User: A phenylalanine on one helix of my target, a helix-turn-helix protein from Coriobacteriia, lies against the framework of a nanobody. What holds the rest of this interface together?

Target sequence: MAHGRTVDHIDLIAARMEQARFERGIPVAELARRVGVDRKRLGRILNGERAMRADEFVRLCEELKLGLERFDPIRNAASRVIG

Starting nanobody: QVQLVESGGGLVQPGGSLRLSCAASGFTFSSPRMTWVRQAPGKGPEWIAVIYSSGYEYRTDSTKGRFTISRDNAKNTLYLQMTSLKPEDTALYYCAKPNYDGSDSPFDYRGPGTQVTVSS

Reply: All structures and binding effects here are computed, and none has been tested experimentally. Numbering is sequential along each chain, without an antibody scheme.

That phenylalanine is target F22, cradled by the binder's V37, P45 and W47. In CDR1, R33 forms a salt bridge with target E18. CDR2 lays Y52, Y56 and Y58 along the helix bearing target D11 and A15. In CDR3, Y100 rests on target V28 and G43, while D108 pairs with target R21.

User: What does the binder mutation P98→Y do?

Reply: P98, in CDR3, has no lasting contact with the target. The mutation is predicted to impair binding. The variant cannot be placed reliably, so the cause is uncertain, though proline may help shape the loop. The start remains the best design so far.

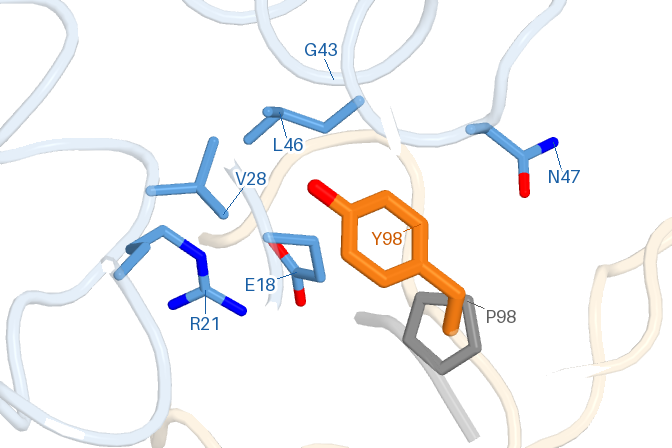
P98→Y, with the old side chain gray, the new one orange, and target E18, R21, V28, G43, L46 and N47 blue. Each close-up shows one of several predicted models, with close polar atoms joined by dashes; some don't hold up in repeat predictions, and the text doesn't count them.

User: And D101→G, in the same loop?

Reply: D101 also lacks a steady partner. Glycine comes out ahead in the prediction and is carried forward. Its backbone hydrogen-bonds to target R39, perhaps because glycine allows a turn that other residues find difficult.

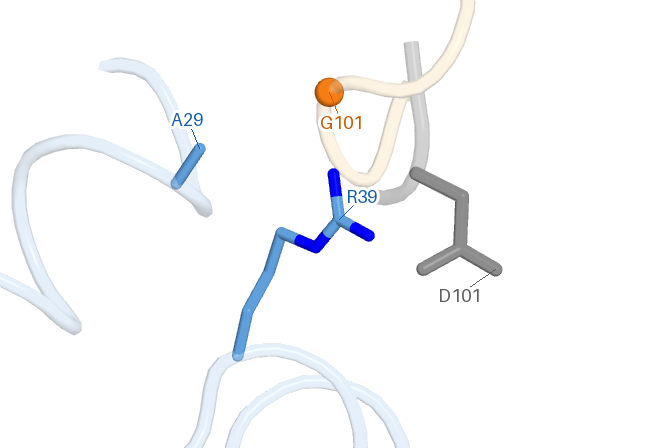
D101→G near target A29 and R39, with the old binder laid onto the new pose.

User: How does S54→F fare?

Reply: S54, in CDR2, only grazes target D11 at this stage. Phenylalanine is predicted to impair binding greatly, so serine stays. No dependable binding geometry emerges, leaving crowding by the ring as only a guess.

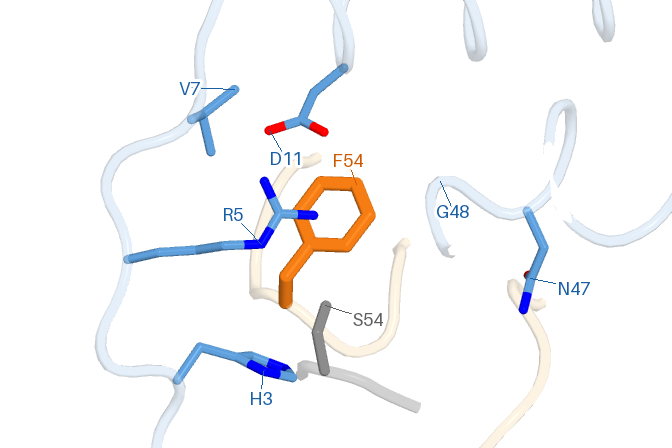
S54→F with nearby target residues, including V7, D11 and N47.

User: What about N99→Y?

Reply: N99, in CDR3, brushes target V28. This step comes out behind in the prediction and is dropped. Tyrosine still only brushes V28. Binder Y56 gains contact with target L12, but Y100 loses its backbone hydrogen bond to target R39, suggesting that the ring disturbs the loop without adding useful packing of its own.

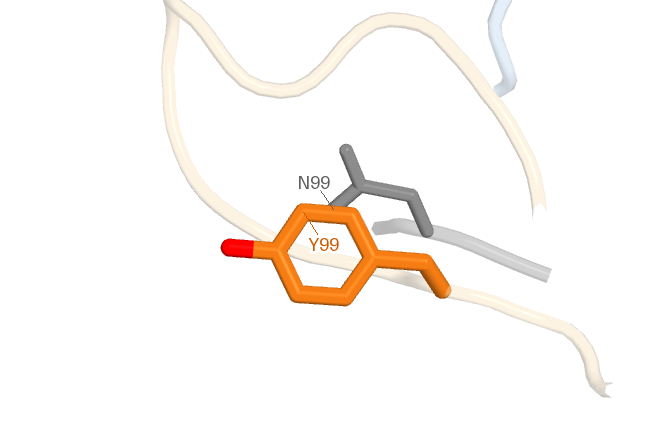
Close-up of N99→Y in the binder.

User: Suppose the next step is P32→Y?

Reply: P32, in CDR1, makes glancing contact with target N47. Tyrosine is predicted to improve binding and joins the best design so far. Its own contact is equally faint, but the binder shifts, gaining a hydrogen bond from S54 to target D11 and losing the one from Y100's backbone to target R39. Removing proline may let the loop settle differently.

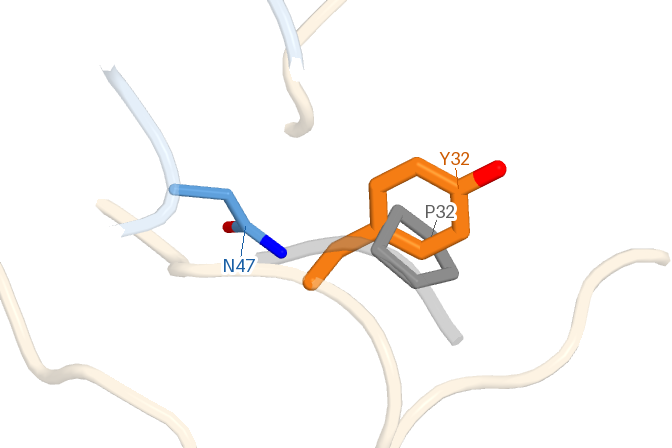
P32→Y beside target N47.

User: What happens with Y56→W and R59→A together?

Reply: Both are in CDR2. Y56 lies against target D11, L12 and R80 and hydrogen-bonds to target R16, while R59 skims R80. The pair comes out far behind in the prediction and is discarded. Tryptophan covers target D11, L12 and A15 without the R16 bond, and alanine has no stable contact. Binder Y100 gains contact with target N47, but S54 and Y58 lose their hydrogen bonds to target D11 and Q19. Those polar losses may be responsible, though neither mutation can be blamed alone.

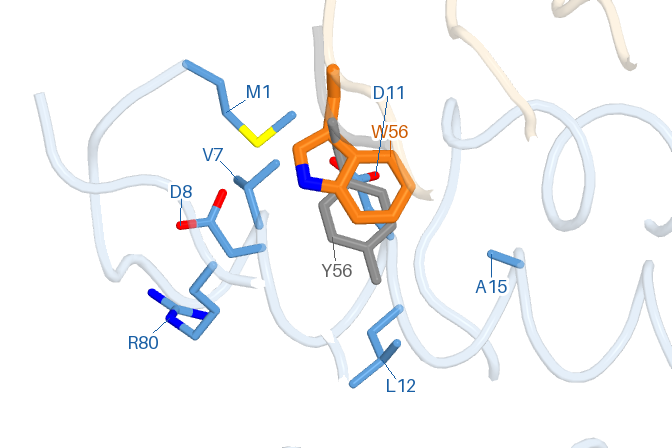
Y56→W among target residues including D11, L12, A15 and R80.

User: And R33→Y with Y52→W?

Reply: Besides pairing with target E18, binder R33 contacts target L46 and N47 and sits near the positive target R21. Binder Y52 hydrogen-bonds to the target backbone at A14, A15 and L46. Together the mutations are predicted to impair binding severely, and neither is kept. Y33 replaces the salt bridge with a hydrogen bond, and W52 retains backbone bonding only at L46. The binder moves, and Y58 loses its bond to target Q19. The new rings may fit poorly, but their effects cannot be separated.

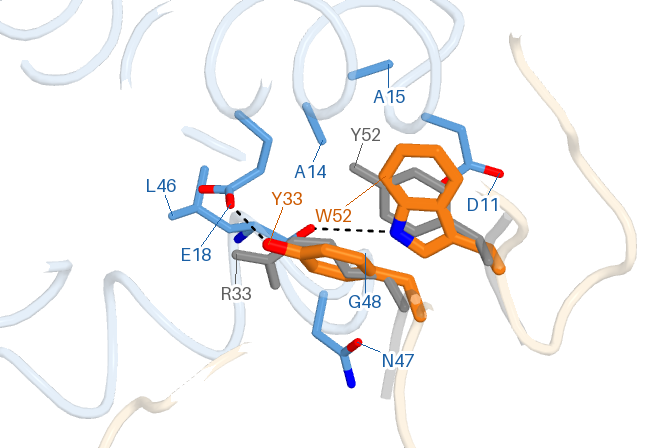
Y52→W and R33→Y with target residues including A14, A15, E18, L46 and N47.

User: What does Y56→V do alone?

Reply: Y56 spans target D11, L12, R16 and R80. In the prediction, valine comes out behind and is set aside. It holds no steady contact, probably being too short. The framework gains contacts at target F22 and E23, but binder Y52 loses packing against target A14, A15 and G48.

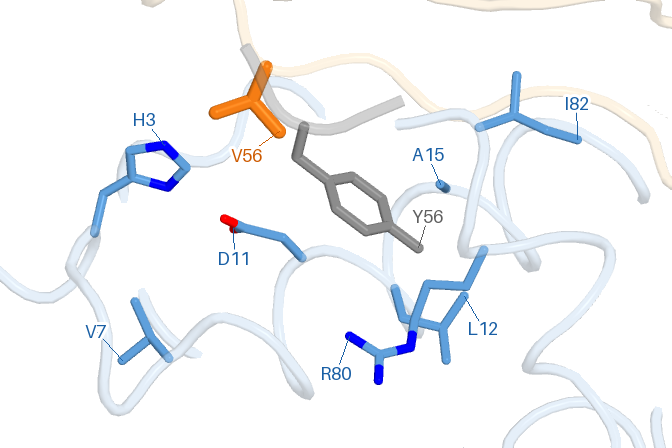
Y56→V near target D11, L12, A15 and R80.

User: How about Y58→F plus P106→N?

Reply: Y58 lies on target A15 and R16 and hydrogen-bonds to target Q19, while P106, in CDR3, rests on target P27. This step is predicted to impair binding and is not retained. Phenylalanine keeps the packing and adds target L12, but lacks the hydroxyl for Q19. Asparagine only skims target P27 and A29. Either loss could matter.

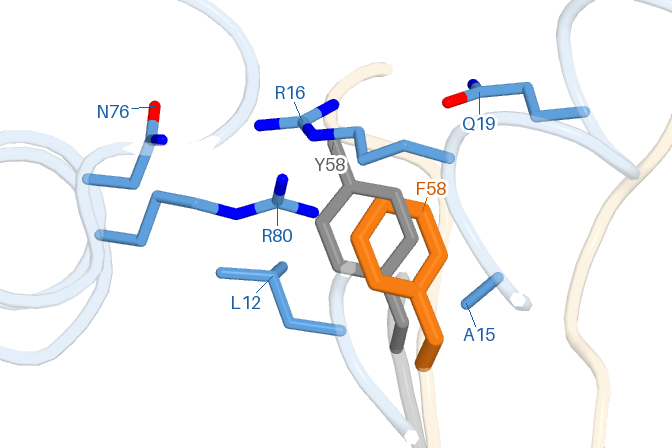
Y58→F near target L12, A15, R16 and Q19.

User: What follows from G101→R?

Reply: G101 now lightly touches target A29 and R39. Arginine comes out behind in the prediction, so glycine stays. The contacts remain faint, although binder Y100 regains its backbone bond to R39. Since glycine outranks both an acidic and a basic residue here, size or flexibility probably matters more than charge.

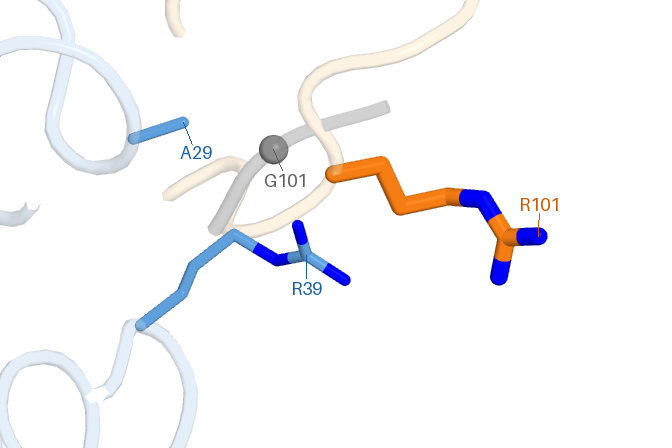
G101→R beside target A29 and R39.

User: And Y56→K?

Reply: This removes the ring lying over target D11 and L12, along with its bond to target R16. The mutation is predicted to impair binding and is left out. Lysine forms salt bridges with target D8 and D11, but the binder shifts. As with valine, the framework gains contacts while Y52 loses packing, so charge pairing seems a poor substitute for tyrosine's fit.

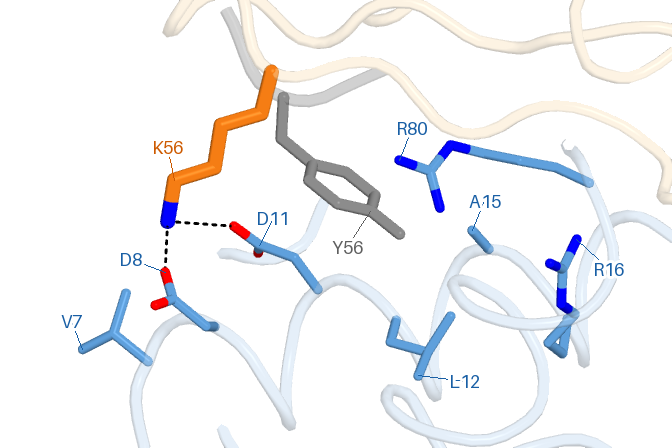
Y56→K among target residues including D8, D11, L12 and R16.

User: What about R33→S with G102→P?

Reply: R33 pairs with target E18, close to target R21, and G102, in CDR3, grazes target R39. The combination comes out ahead in the prediction and becomes the best design so far. Serine keeps the backbone hydrogen bond to target N47, proline presses against R39, and the binder shifts, with Y100 now also resting on N47. Relief of repulsion from R21 may offset the lost salt bridge, or proline may supply the gain through packing and stiffness. This step cannot distinguish them.

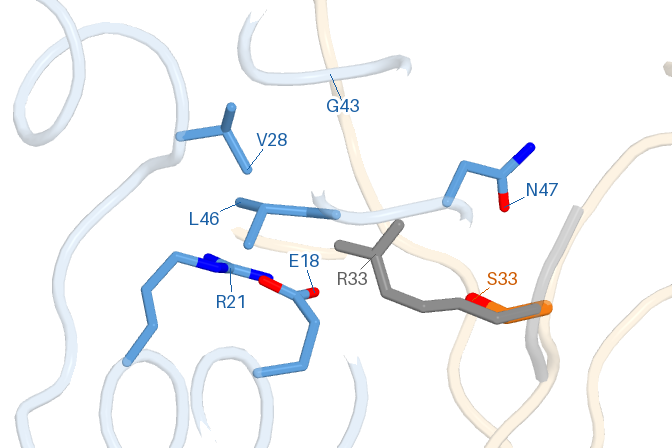
R33→S near target E18, R21, L46 and N47.

User: How does S53→P compare?

Reply: S53, in CDR2, has no persistent target contact. Proline is predicted to impair binding, so serine remains. The new residue just reaches target N47, which does not explain the result. Backbone strain is one possibility.

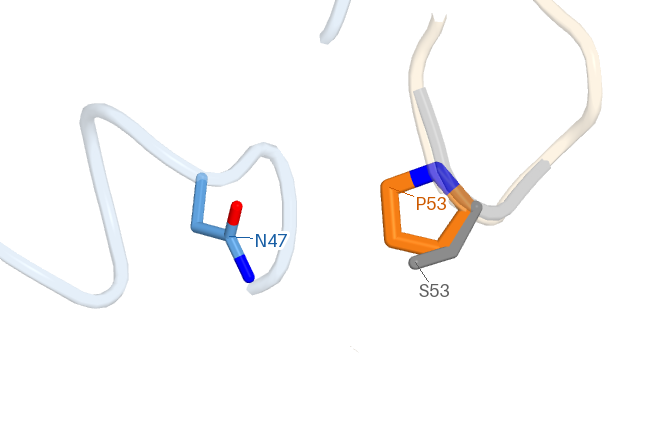
S53→P beside target N47.

User: And Y52→R?

Reply: Y52 nestles among target D11, A14, A15, N47 and G48 while hydrogen-bonding to the target backbone. The variant comes out behind in the prediction and is dropped. Arginine forms a salt bridge with D11 and keeps the bond to target L46, but loses the other contacts. A flexible chain probably fills this niche less well than a hydroxyl-tipped ring.

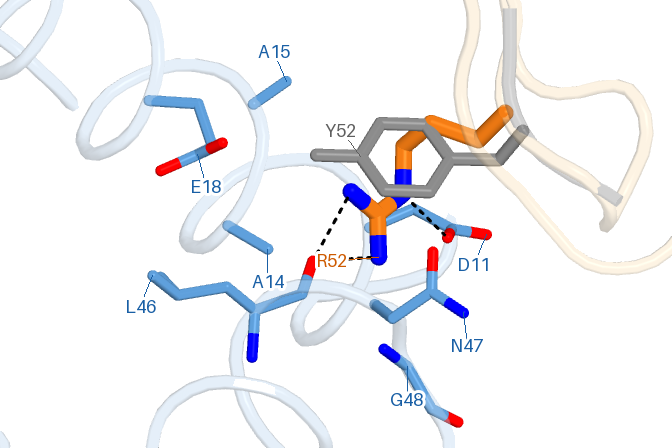
Y52→R among target residues including D11, A14, A15 and L46.

User: What if Y52→N is combined with Y58→F?

Reply: Y52 occupies that same niche, and Y58 bonds to target Q19. This step is predicted to impair binding greatly, so both tyrosines stay. Asparagine only hydrogen-bonds to target D11, while binder S54 loses its bond there. Phenylalanine again packs without bonding to Q19. An underfilled niche plausibly contributes, but neither mutation is tested alone.

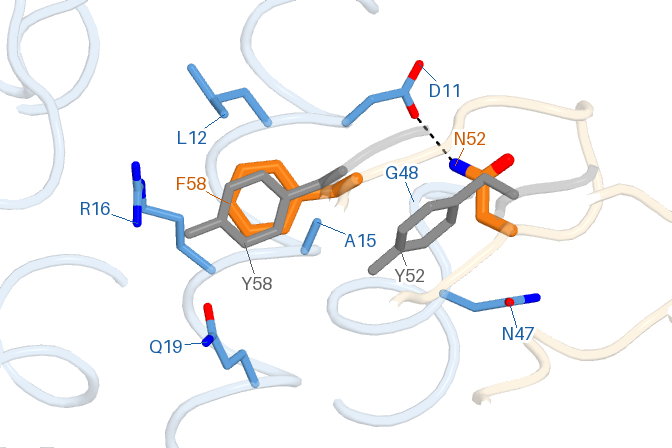
Y52→N and Y58→F near target D11, A15, R16 and Q19.

User: What do Y100→H and G101→Q do?

Reply: Y100 lies against target V28, G43 and N47, with its backbone bonded to target R39, and G101 brushes target A29 and R39. The pair comes out behind in the prediction and is not adopted. The binder shifts, and histidine keeps the packing but bonds to the backbone of G43 instead of to R39. Glutamine finds no steady partner. The smaller ring or the loss of glycine's flexibility could be the cause.

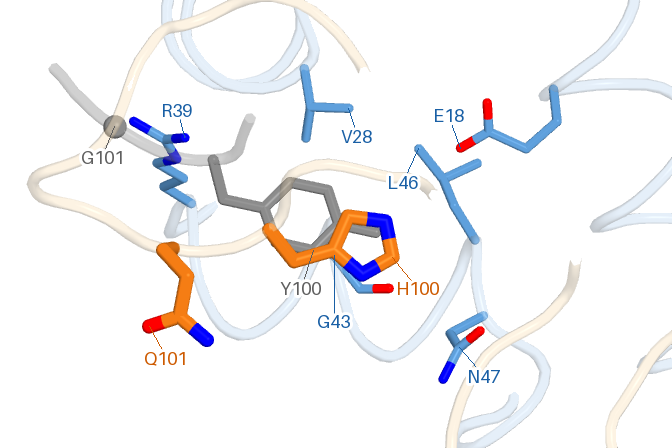
Y100→H and G101→Q near target V28, R39, G43 and N47.

User: How about Y56→L?

Reply: Y56 currently covers target D11 and L12. Leucine comes out far behind in the prediction and is rejected. It settles against target D8 and D11 as the binder moves. Binder Y58 slides toward target D11 and L12, giving up R16 and Q19, and Y52 loses packing on target A14. Tyrosine at 56 appears to help align its neighbors.

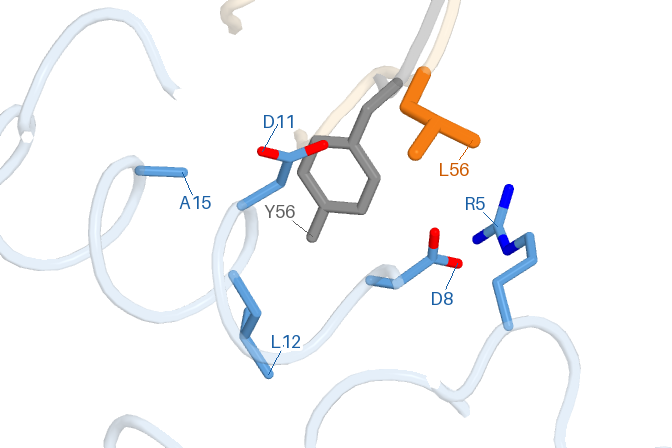
Y56→L near target D8, D11, L12 and A15.

User: And Y100→R?

Reply: Y100 contacts target V28, R39, G43 and N47. Arginine is predicted to impair binding, so tyrosine is retained. It adds a salt bridge with target E49 but keeps only G43 among the old partners, apparently a poor trade.

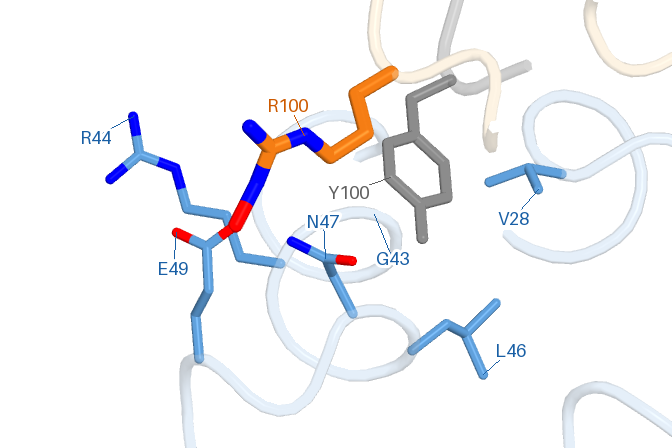
Y100→R near target V28, G43, N47 and E49.

User: Which design is best overall?

Reply: The one carrying P32→Y, R33→S, D101→G and G102→P. It comes out far ahead of the start in the prediction, with moderate confidence in its modeled interface.

Its sequence: QVQLVESGGGLVQPGGSLRLSCAASGFTFSSYSMTWVRQAPGKGPEWIAVIYSSGYEYRTDSTKGRFTISRDNAKNTLYLQMTSLKPEDTALYYCAKPNYGPSDSPFDYRGPGTQVTVSS

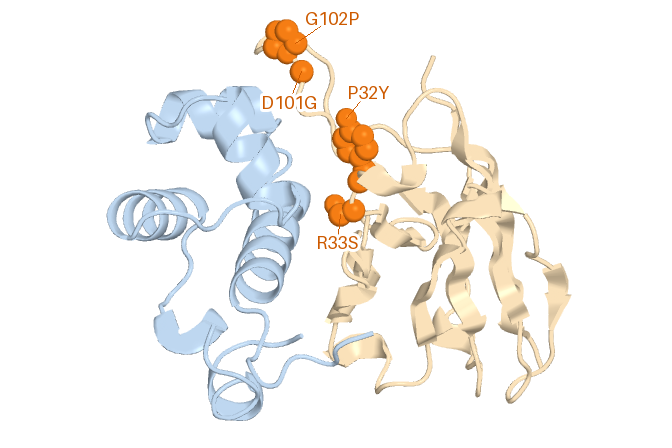
The final complex, with the target pale blue, the binder pale orange and side chains that differ from the start as orange spheres.

User: So what does this target want from a binder?

Reply: The predictions favor tyrosines at binder positions 52, 56, 58 and 100. Y52 fills the niche by target A14 and A15 and bonds to backbone, Y56 covers target D11 and L12, Y58 reaches target Q19, and Y100 spans target V28, G43 and N47. The case for Y58 rests on paired mutations. The hydrophobic framework around target F22 and the salt bridge from D108 to target R21 persist, though no step varies them.

They also favor glycine at binder position 101, tyrosine over proline at 32, serines at 53 and 54, and serine at 33 together with proline at 102. They disfavor bulky rings at 54, 98 and 99, aliphatic replacements at 56, and exchanging a well-seated tyrosine for a charged side chain, even one that makes a new salt bridge.